Designing a minibinder against a mycobacterial ABM domain protein

Our target is an ABM domain-containing protein from the Mycobacteriaceae. The site we are looking at spans helices and strands, and it mixes acidic side chains with hydrophobic ones and a few arginines.

Here is the target: MSAPEGDVVAVTMFCLKPGVDPAEFERFSTELDQPTCLAVDVVLSFDAYRVTSAPDGSPADVLEVMHVADWAAWEQLRDNDPAFAPVMDGFTRLVDLSTVRTWFTHTIIADTHH

And here is the starting binder, a helical protein of 91 residues: SLEGLSEEERREAIEELKEEIEELLEEVVELLEGYFSEDDIIEFASMVRQVMEQPMHLERIKRLLNKIKEAAEKGGESEEVLYLMALLFFR

Predicted starting complex, target first:
């Protein structure tokens, strides 16, 4: 099965490393991660959410939703552009990488034509 | 691409790609012995295999493992190799 092509909404979840202050992640997210990703033309939106209440055994501390117009282009740029090195450094410092999971989705659109 | 394939042919192509990636991962693990501890390498390999359970990631895993292999074969800096390893788990 190939990587997703074209317009995608990617939903990512993960835990912070033990002992990481959630406020530190929030600063990283708002001051570096989101601005860097949103500067890329194919990234249409990028929202991050802290999990504040969940059923017992929540699988994540953070949920991220990224809407990308061209996933293959985004993936190539993200993986090769040195402008993302600071984002990678912050992410690997704060996030337990073994917990990162991503779902690739397509948008379900309501038919407004009656 | 897999679009012109029957379900059985698609499954076979995925299994073939997984075998290619496993062989590549074994080569990468040997090269990483010059960079990181055995425990760190075992953890890395375990995490890669976990991501491989999702077939949509396989082509990217192969591409990034080849980059890691190339960097390690050229005697690249440990920081460069570590960055490439982390990319496998970045969203």
């Amino acid at each position: 099965m190939s990587a997703p092509e074209g317009d995608v909404v990617a939903v990512t979840m993960f835990c912070l490393k033990p002992g990481v202050d959630p406020a530190e992640f929030e600063r990283f997210s708002t001051e570096l991660d989101q601005p860097t990703c949103l500067a890329v033309d194919v990234v249409l939106s990028f929202d991050a959410y802290r999990v504040t209440s969940a059923p017992d055994g929540s699988p994540a501390d953070v949920l991220e939703v990224m809407h990308v117009a061209d996933w293959a282009a985004w993936e190539q740029l993200r993986d090769n552009d040195p402008a993302f090195a600071p984002v990678m450094d912050g992410f690997t410092r704060l996030v337990d990488l073994s917990t990162v999971r991503t779902w690739f989705t397509h948008t379900i659109i309501a038919d407004t034509h009656h | 691409s897999l679009e012109g394939l029957s379900e059985e042919e698609r499954r076979e192509a995925i299994e073939e790609l997984k075998e290619e990636i496993e062989e590549l991962l074994e080569e990468v693990v040997e090269l990483l012995e010059g960079y990181f501890s055995e425990d760190d390498i075992i953890e890395f390999a375990s995490m890669v295999r976990q991501v491989m359970e999702q077939p949509m990631h396989l082509e990217r895993i192969k591409r990034l493992l080849n980059k890691i292999k190339e960097a390690a074969e050229k005697g690249g800096e440990s920081e460069e190799v570590l960055y490439l390893m982390a990319l496998l788990f970045f969203r």

Every structure and every gain or loss in binding here is a computed prediction, unchecked by experiment. At each step, a script makes one or more swaps in the best binder so far, which I call the parent sequence.

Step 1. We begin with L87M, in the binder's fourth helix, where Leu87 rests against the target's Asp79 and Met88. When this swap is introduced, the predicted complex is about as tight as before. Methionine keeps the Met88 contact but lets go of Asp79, and binder Arg60 loses its salt bridge to target Glu75. One flexible hydrophobic side chain can apparently stand in for the other. The parent sequence stays.

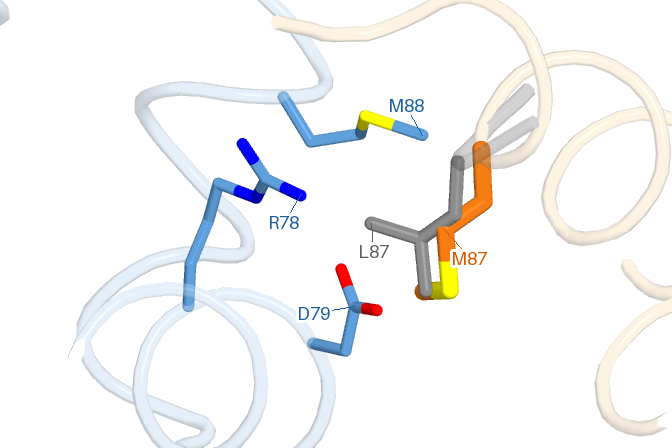
L87M beside target Arg78, Asp79 and Met88, with the old side chain in gray, the new one in orange and target residues in blue. Here and below, any dashes link polar atoms that lie close in one sampled model; the description keeps to bonds found in a majority of the models.

Step 2. Next is L64N, in the third helix, where the leucine only grazes target Asp79. The model says this swap weakens the interface. It finds no reliable placement for the variant, so I have no new contacts to describe. Leucine favors a helix more than asparagine does, so the cost may lie in the binder's own fold.

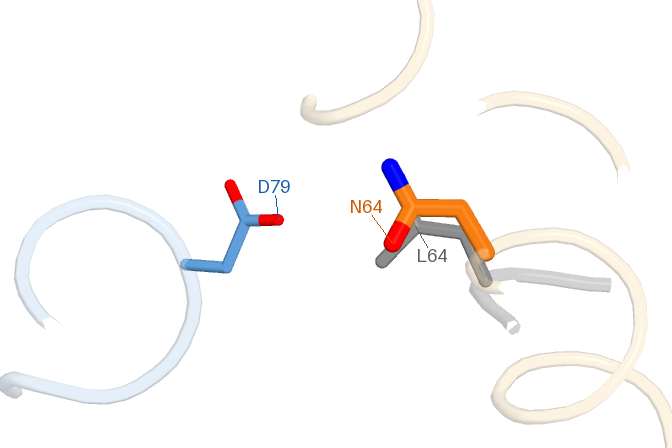
The L64N swap, with target Asp79.

Step 3. Now take L87V with R91P. Binder Leu87 touches target Asp79 and Met88. Arg91, the binder's last residue, lies against the target's Thr12 and Phe91, forms salt bridges with Asp33 and Glu64, and hydrogen-bonds through its backbone to Arg78. So, the variant versus the parent sequence: it is predicted to bind far more weakly, and its position is uncertain. Proline cannot supply arginine's charge or reach, which is a plausible cause, though the shorter valine may contribute.

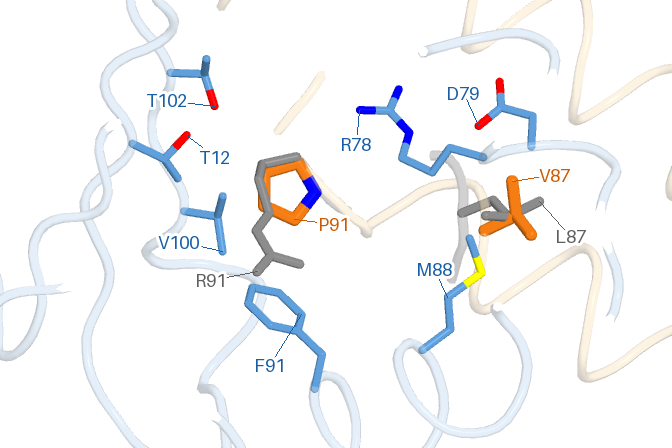
R91P and L87V among target residues including Thr12, Arg78, Asp79, Met88 and Phe91.

Step 4. Here we combine Q50D, R60Q and L87K. Binder Gln50 hydrogen-bonds to the backbone of target Ser98 and leans on Arg101. Binder Arg60 pairs with target Glu75 and Asp79, while Leu87 meets target Asp79 and Met88. With these swaps in place, the computed complex is weaker, and no dependable arrangement emerges. Any of them could be responsible, since together they alter a hydrogen-bonding group, remove a charge facing acids and put a charge beside a methionine.

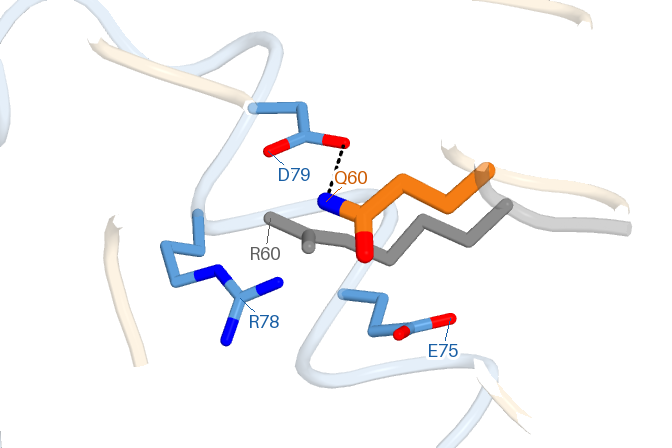
R60Q with target Glu75, Arg78 and Asp79.

Step 5. The swaps are L2R, L64R and R91M. In the binder, Leu2 has no lasting contact with the target, Leu64 brushes target Asp79, and Arg91 bridges to target Asp33 and Glu64. The model says the combination greatly weakens the interface, and it cannot settle where the binder sits. Methionine is long but uncharged, so I suspect the missing salt bridges, without being able to clear the other swaps.

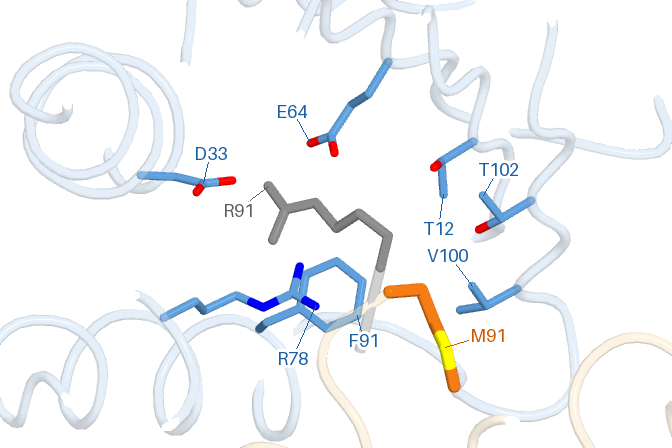
R91M amid target residues including Thr12, Asp33, Glu64, Arg78 and Phe91.

Step 6. We turn to H57K, early in the third helix, where the histidine lies against target Phe104. So, this variant versus the parent sequence: it is predicted to bind tighter. Lys57 only skims target Thr102 and Phe104. Elsewhere, binder Met56 picks up target Pro4, and binder Arg60 loses its bridge to target Glu75. These contacts don't readily explain the gain, although a positive charge may suit a generally acidic target. H57K is carried forward.

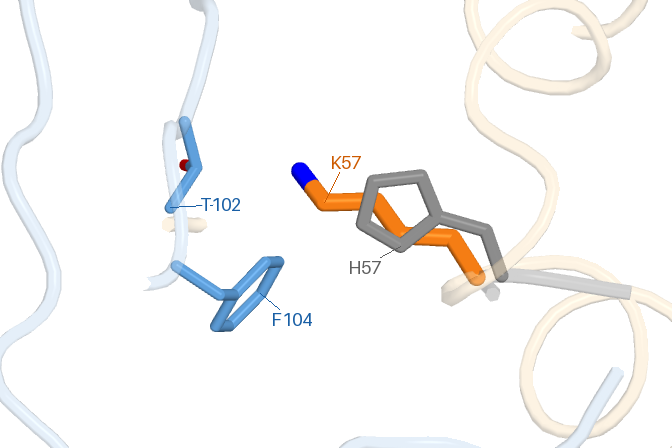
H57K next to target Thr102 and Phe104.

Step 7. This step brings K67R, Y83F and F90Y. Binder Lys67 hydrogen-bonds to target Asn80, Tyr83 covers target Ala85 and Met88, and Phe90 nestles among target Arg78, Val87, Met88 and Phe91. When these swaps are introduced, the modelled complex is weaker. Both rings keep their neighbors, Arg67 bonds instead to the backbone of target Asp79, and binder Arg63 loses its salt bridge to that aspartate. The lost bridge may matter, or a hydroxyl at position 90 may sit poorly in largely hydrophobic surroundings.

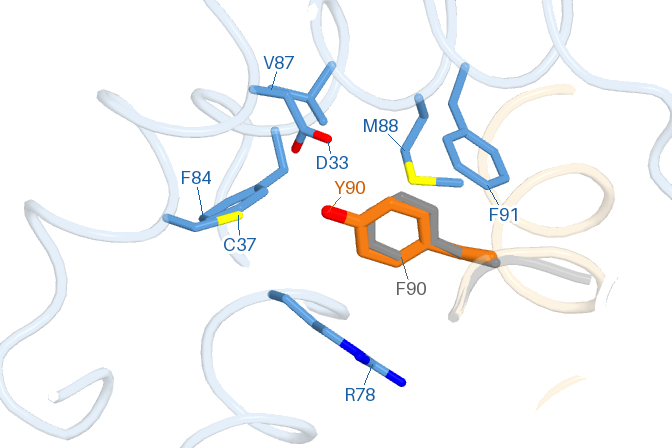
F90Y surrounded by target residues including Arg78, Val87, Met88 and Phe91.

Step 8. Now we have L2F, F90Y and R91Y. Binder Leu2 has no regular partner, Phe90 sits among those hydrophobic neighbors, and Arg91 pairs with target Asp33 and Glu64 while touching Thr12, Phe91 and now Phe46. The model says these swaps weaken the interface severely, leaving no trustworthy structure to inspect. A neutral ring at position 91 probably cannot replace the charge pairing, though the swaps are not tested separately here.

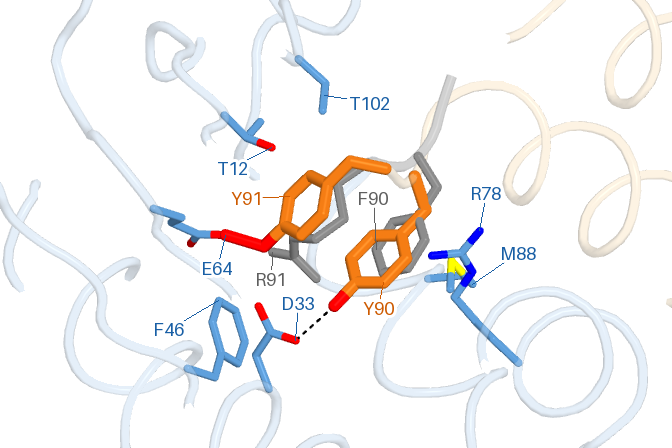
R91Y and F90Y with target residues including Asp33, Phe46, Glu64, Arg78 and Met88.

Step 9. Consider K57M with R91H. Binder Lys57 lightly touches target Thr102 and Phe104, and Arg91 holds its salt bridges to target Asp33 and Glu64. So, against the parent sequence, this variant is expected to bind much more weakly. Met57 settles on target Phe104. His91 hydrogen-bonds to the same acids and still meets target Phe46, Phe91 and Arg78. That suggests hydrogen bonds from a mostly neutral histidine are a poor substitute for salt bridges, but remember that position 57 loses its charge too.

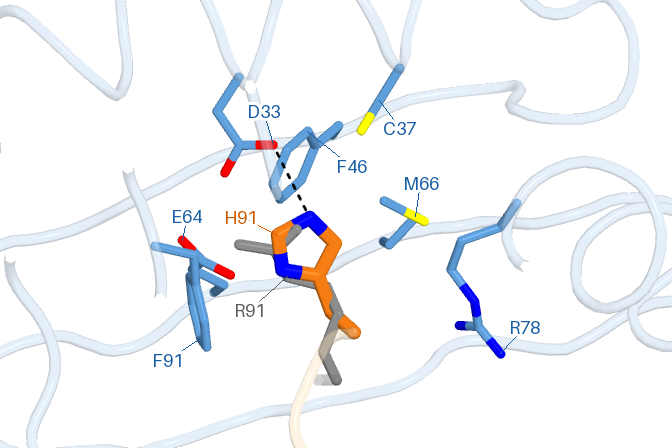
R91H with target residues including Asp33, Phe46, Glu64, Arg78 and Phe91.

Step 10. The next set is L2F, Q54N and L87M. Binder Leu2 has no stable contact, Gln54 sits in a loop just brushing target Val100, Arg101 and Thr102, and Leu87 rests on target Asp79 and Met88. When these swaps go in, the predicted complex is far tighter. Phe2 reaches target Met1, Asn54 hydrogen-bonds to the backbone of target Thr102 and touches Phe104, and Met87 keeps leucine's partners. Binder Gln50 also gains a hydrogen bond to target Arg101, while Lys57 comes near the like charge of target Arg78. Since L87M alone made little difference earlier, the likelier contributors are Phe2 and the shorter amide at 54, which may fit the target's strand better. All three swaps enter the parent sequence.

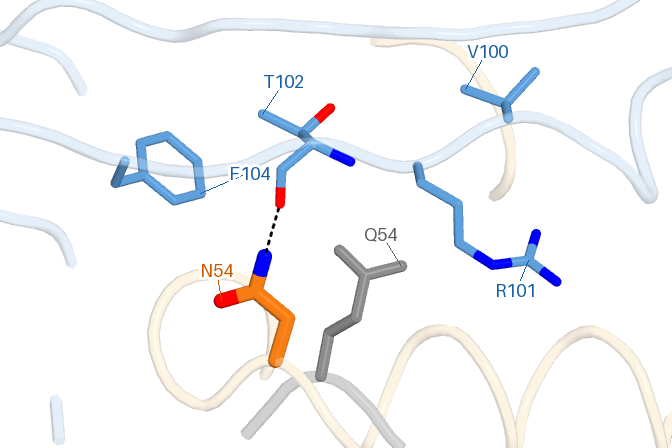
Q54N alongside target Val100, Arg101, Thr102 and Phe104.

Step 11. E33K reverses a charge in the binder's first helix, at a glutamate with no persistent target contact. The model says this leaves the interface essentially intact. The lysine finds no partner either, presumably because this position lies away from the site. We keep the glutamate.

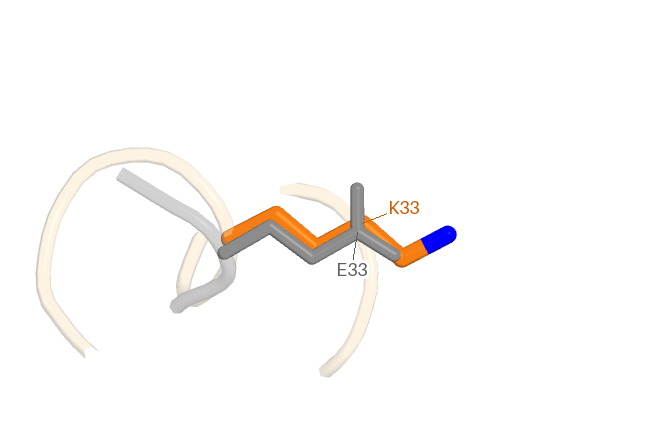
E33K, with no target residue near enough to draw.

Step 12. Here come R60N, R63V and R91L. Binder Arg60 and Arg63 both pair with target Asp79, and they lean on target Glu75 and Gln76 respectively. Binder Arg91 pairs with target Asp33 and Glu64. So, the variant versus the parent sequence: predicted binding is far weaker, with no convincing placement. Each swap takes a positive charge away from an acidic partner, which probably explains the loss, though we can't apportion it.

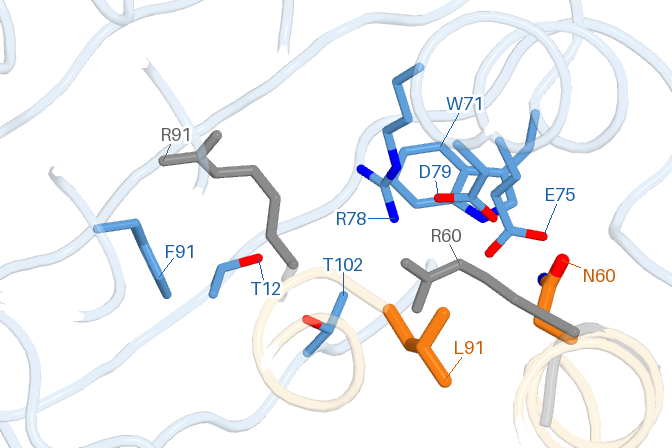
R91L and R60N, overlaid on the earlier design's pose, with target residues including Thr12, Glu75, Arg78, Asp79 and Phe91.

Step 13. Now K57Y, at a lysine that touches target Phe104 and sits near the positive charge of target Arg78. When tyrosine is introduced, the computed complex is much weaker. Yet Tyr57 hydrogen-bonds to target Thr102 and lies against both Thr102 and Phe104, while binder Arg63 trades its contact with target Gln76 for a salt bridge to Glu75. The contacts don't account for this result. Histidine, methionine and tyrosine all appear in designs that fare worse than their lysine counterparts, so a flexible, charged side chain may be what suits this position.

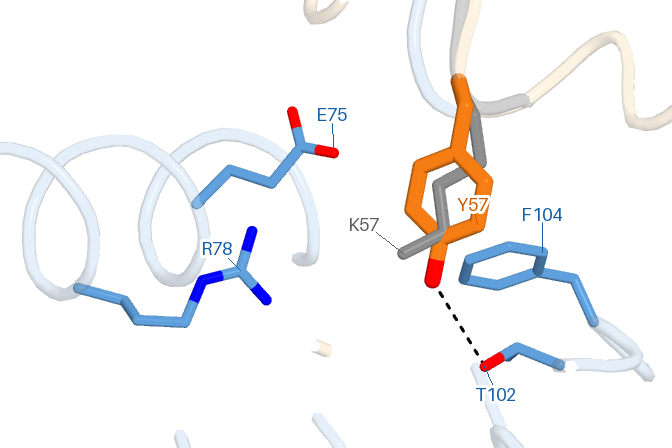
K57Y with target Glu75, Arg78, Thr102 and Phe104.

Step 14. We try R60V, R63F and A86S. The two binder arginines share target Asp79, and Ala86 makes only glancing contact with target Met88, Thr92 and Leu97. The model says this set sharply weakens the interface, and it cannot place the binder with any assurance. Arg91 is still present, so it is evidently not enough by itself. Hydrophobic groups facing the target's acidic helix are the likely problem, though the serine may play a part.

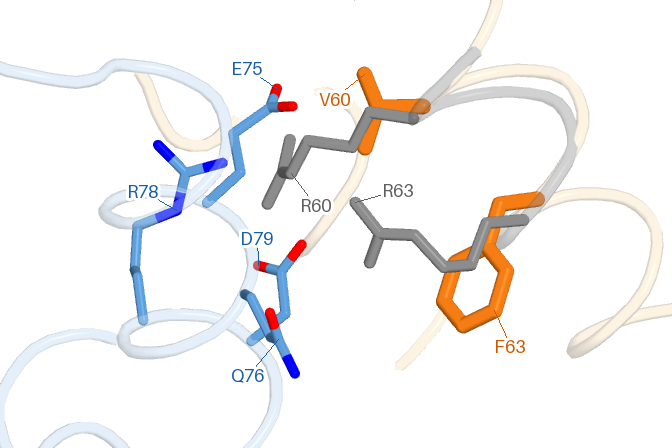
R60V and R63F with target Glu75, Gln76, Arg78 and Asp79.

Step 15. This time R91L comes alone, replacing the arginine that lies against target Thr12, Phe46 and Phe91 and pairs with Asp33 and Glu64. So, leucine versus the parent sequence: the variant is predicted to bind far more weakly, and its contacts are unresolved. Here we can assign the loss to binder position 91. Leucine offers hydrophobic surface, but this spot seems to need a positive charge at the end of a long side chain.

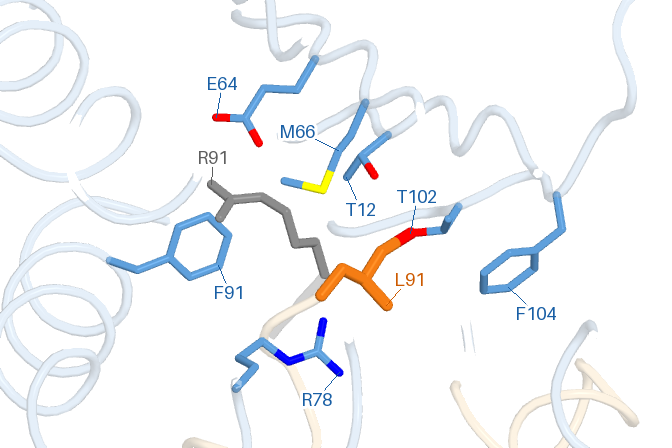
R91L among target residues including Thr12, Glu64, Met66, Arg78 and Phe91.

Step 16. Take I68V with A86N. Binder Ile68 makes no sustained target contact, and Ala86 just reaches target Met88, Thr92 and Leu97. When the pair is introduced, the modelled complex is tighter. Asn86 now sits against target Thr92 and Leu97, Val68 stays out of the interface, and binder Arg10 loses a contact with target Met1. Asparagine may fill space that alanine leaves open, although valine could help through the binder's fold. Both swaps are carried forward.

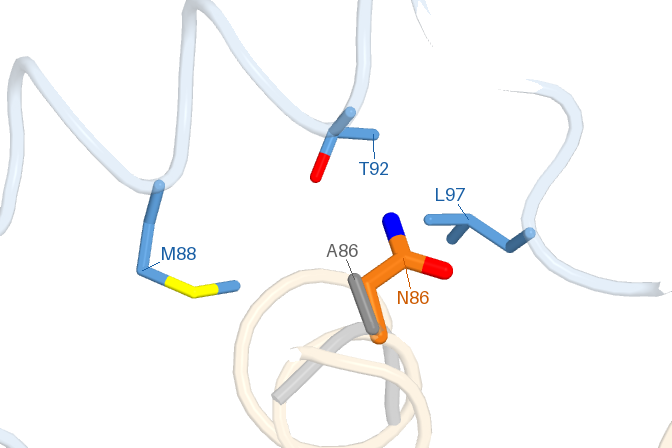
A86N beside target Met88, Thr92 and Leu97.

Step 17. Now we pair N86L with F90E. Binder Asn86 rests on target Thr92 and Leu97, and Phe90 on target Arg78, Val87, Met88 and Phe91. The model says these swaps weaken the interface greatly. Leu86 retains only Thr92, Glu90 retains only Met88, and binder Arg91 slips off target Phe46. Putting a carboxylate where a ring met hydrophobic neighbors is probably costly, though the leucine may share the blame.

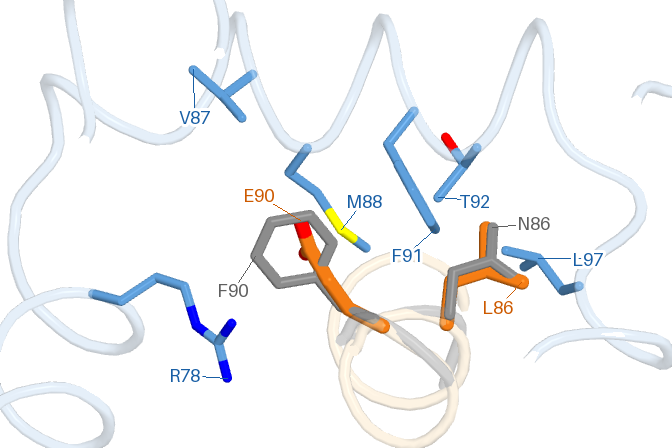
F90E and N86L with target Arg78, Val87, Met88, Phe91, Thr92 and Leu97.

The best design overall is the one from step 16. It carries L2F, Q54N, H57K, I68V, A86N and L87M, and it is predicted to bind far more tightly than the starting binder, with a confidently modelled interface.

Here is its sequence: SFEGLSEEERREAIEELKEEIEELLEEVVELLEGYFSEDDIIEFASMVRQVMENPMKLERIKRLLNKVKEAAEKGGESEEVLYLMNMLFFR

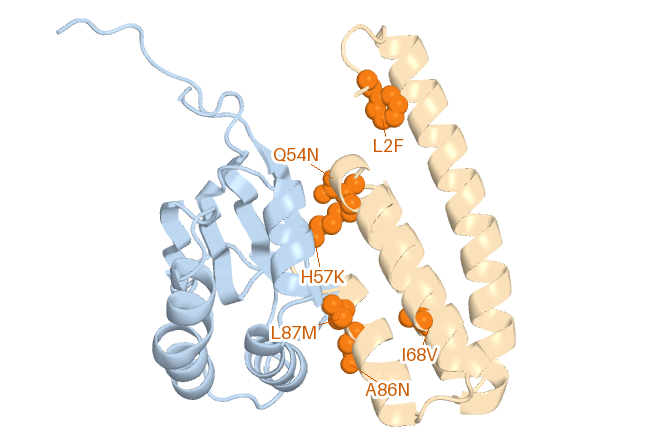
The whole final complex, with the target in pale blue, the binder in pale orange and side chains that differ from the start as orange spheres.

So what does this target want? Most clearly, the predictions favor arginine at binder position 91, reaching the target's Asp33 and Glu64. Beside it they favor phenylalanine at 90, against target Val87, Met88 and Phe91, and along the third helix they favor arginines at 60 and 63, facing target Asp79. The evidence for those last three positions comes only from combined swaps. At binder position 57, single swaps support lysine over histidine or tyrosine.

Around that core, the favored design uses amides: Gln50 and Asn54 bond to the target's backbone at Ser98 and Thr102, and Asn86 fits against target Thr92 and Leu97. Binder position 87 takes leucine or methionine against target Met88. The binder's Met47, Met56 and Phe89 add hydrophobic contact, though they are never varied.

The predictions argue against removing the charges that face the target's acids, against putting polar or charged groups at binder positions 87 and 90, and against trading binder Leu64 for asparagine. And as tyrosine at 57 shows, an extra hydrogen bond does not guarantee tighter predicted binding.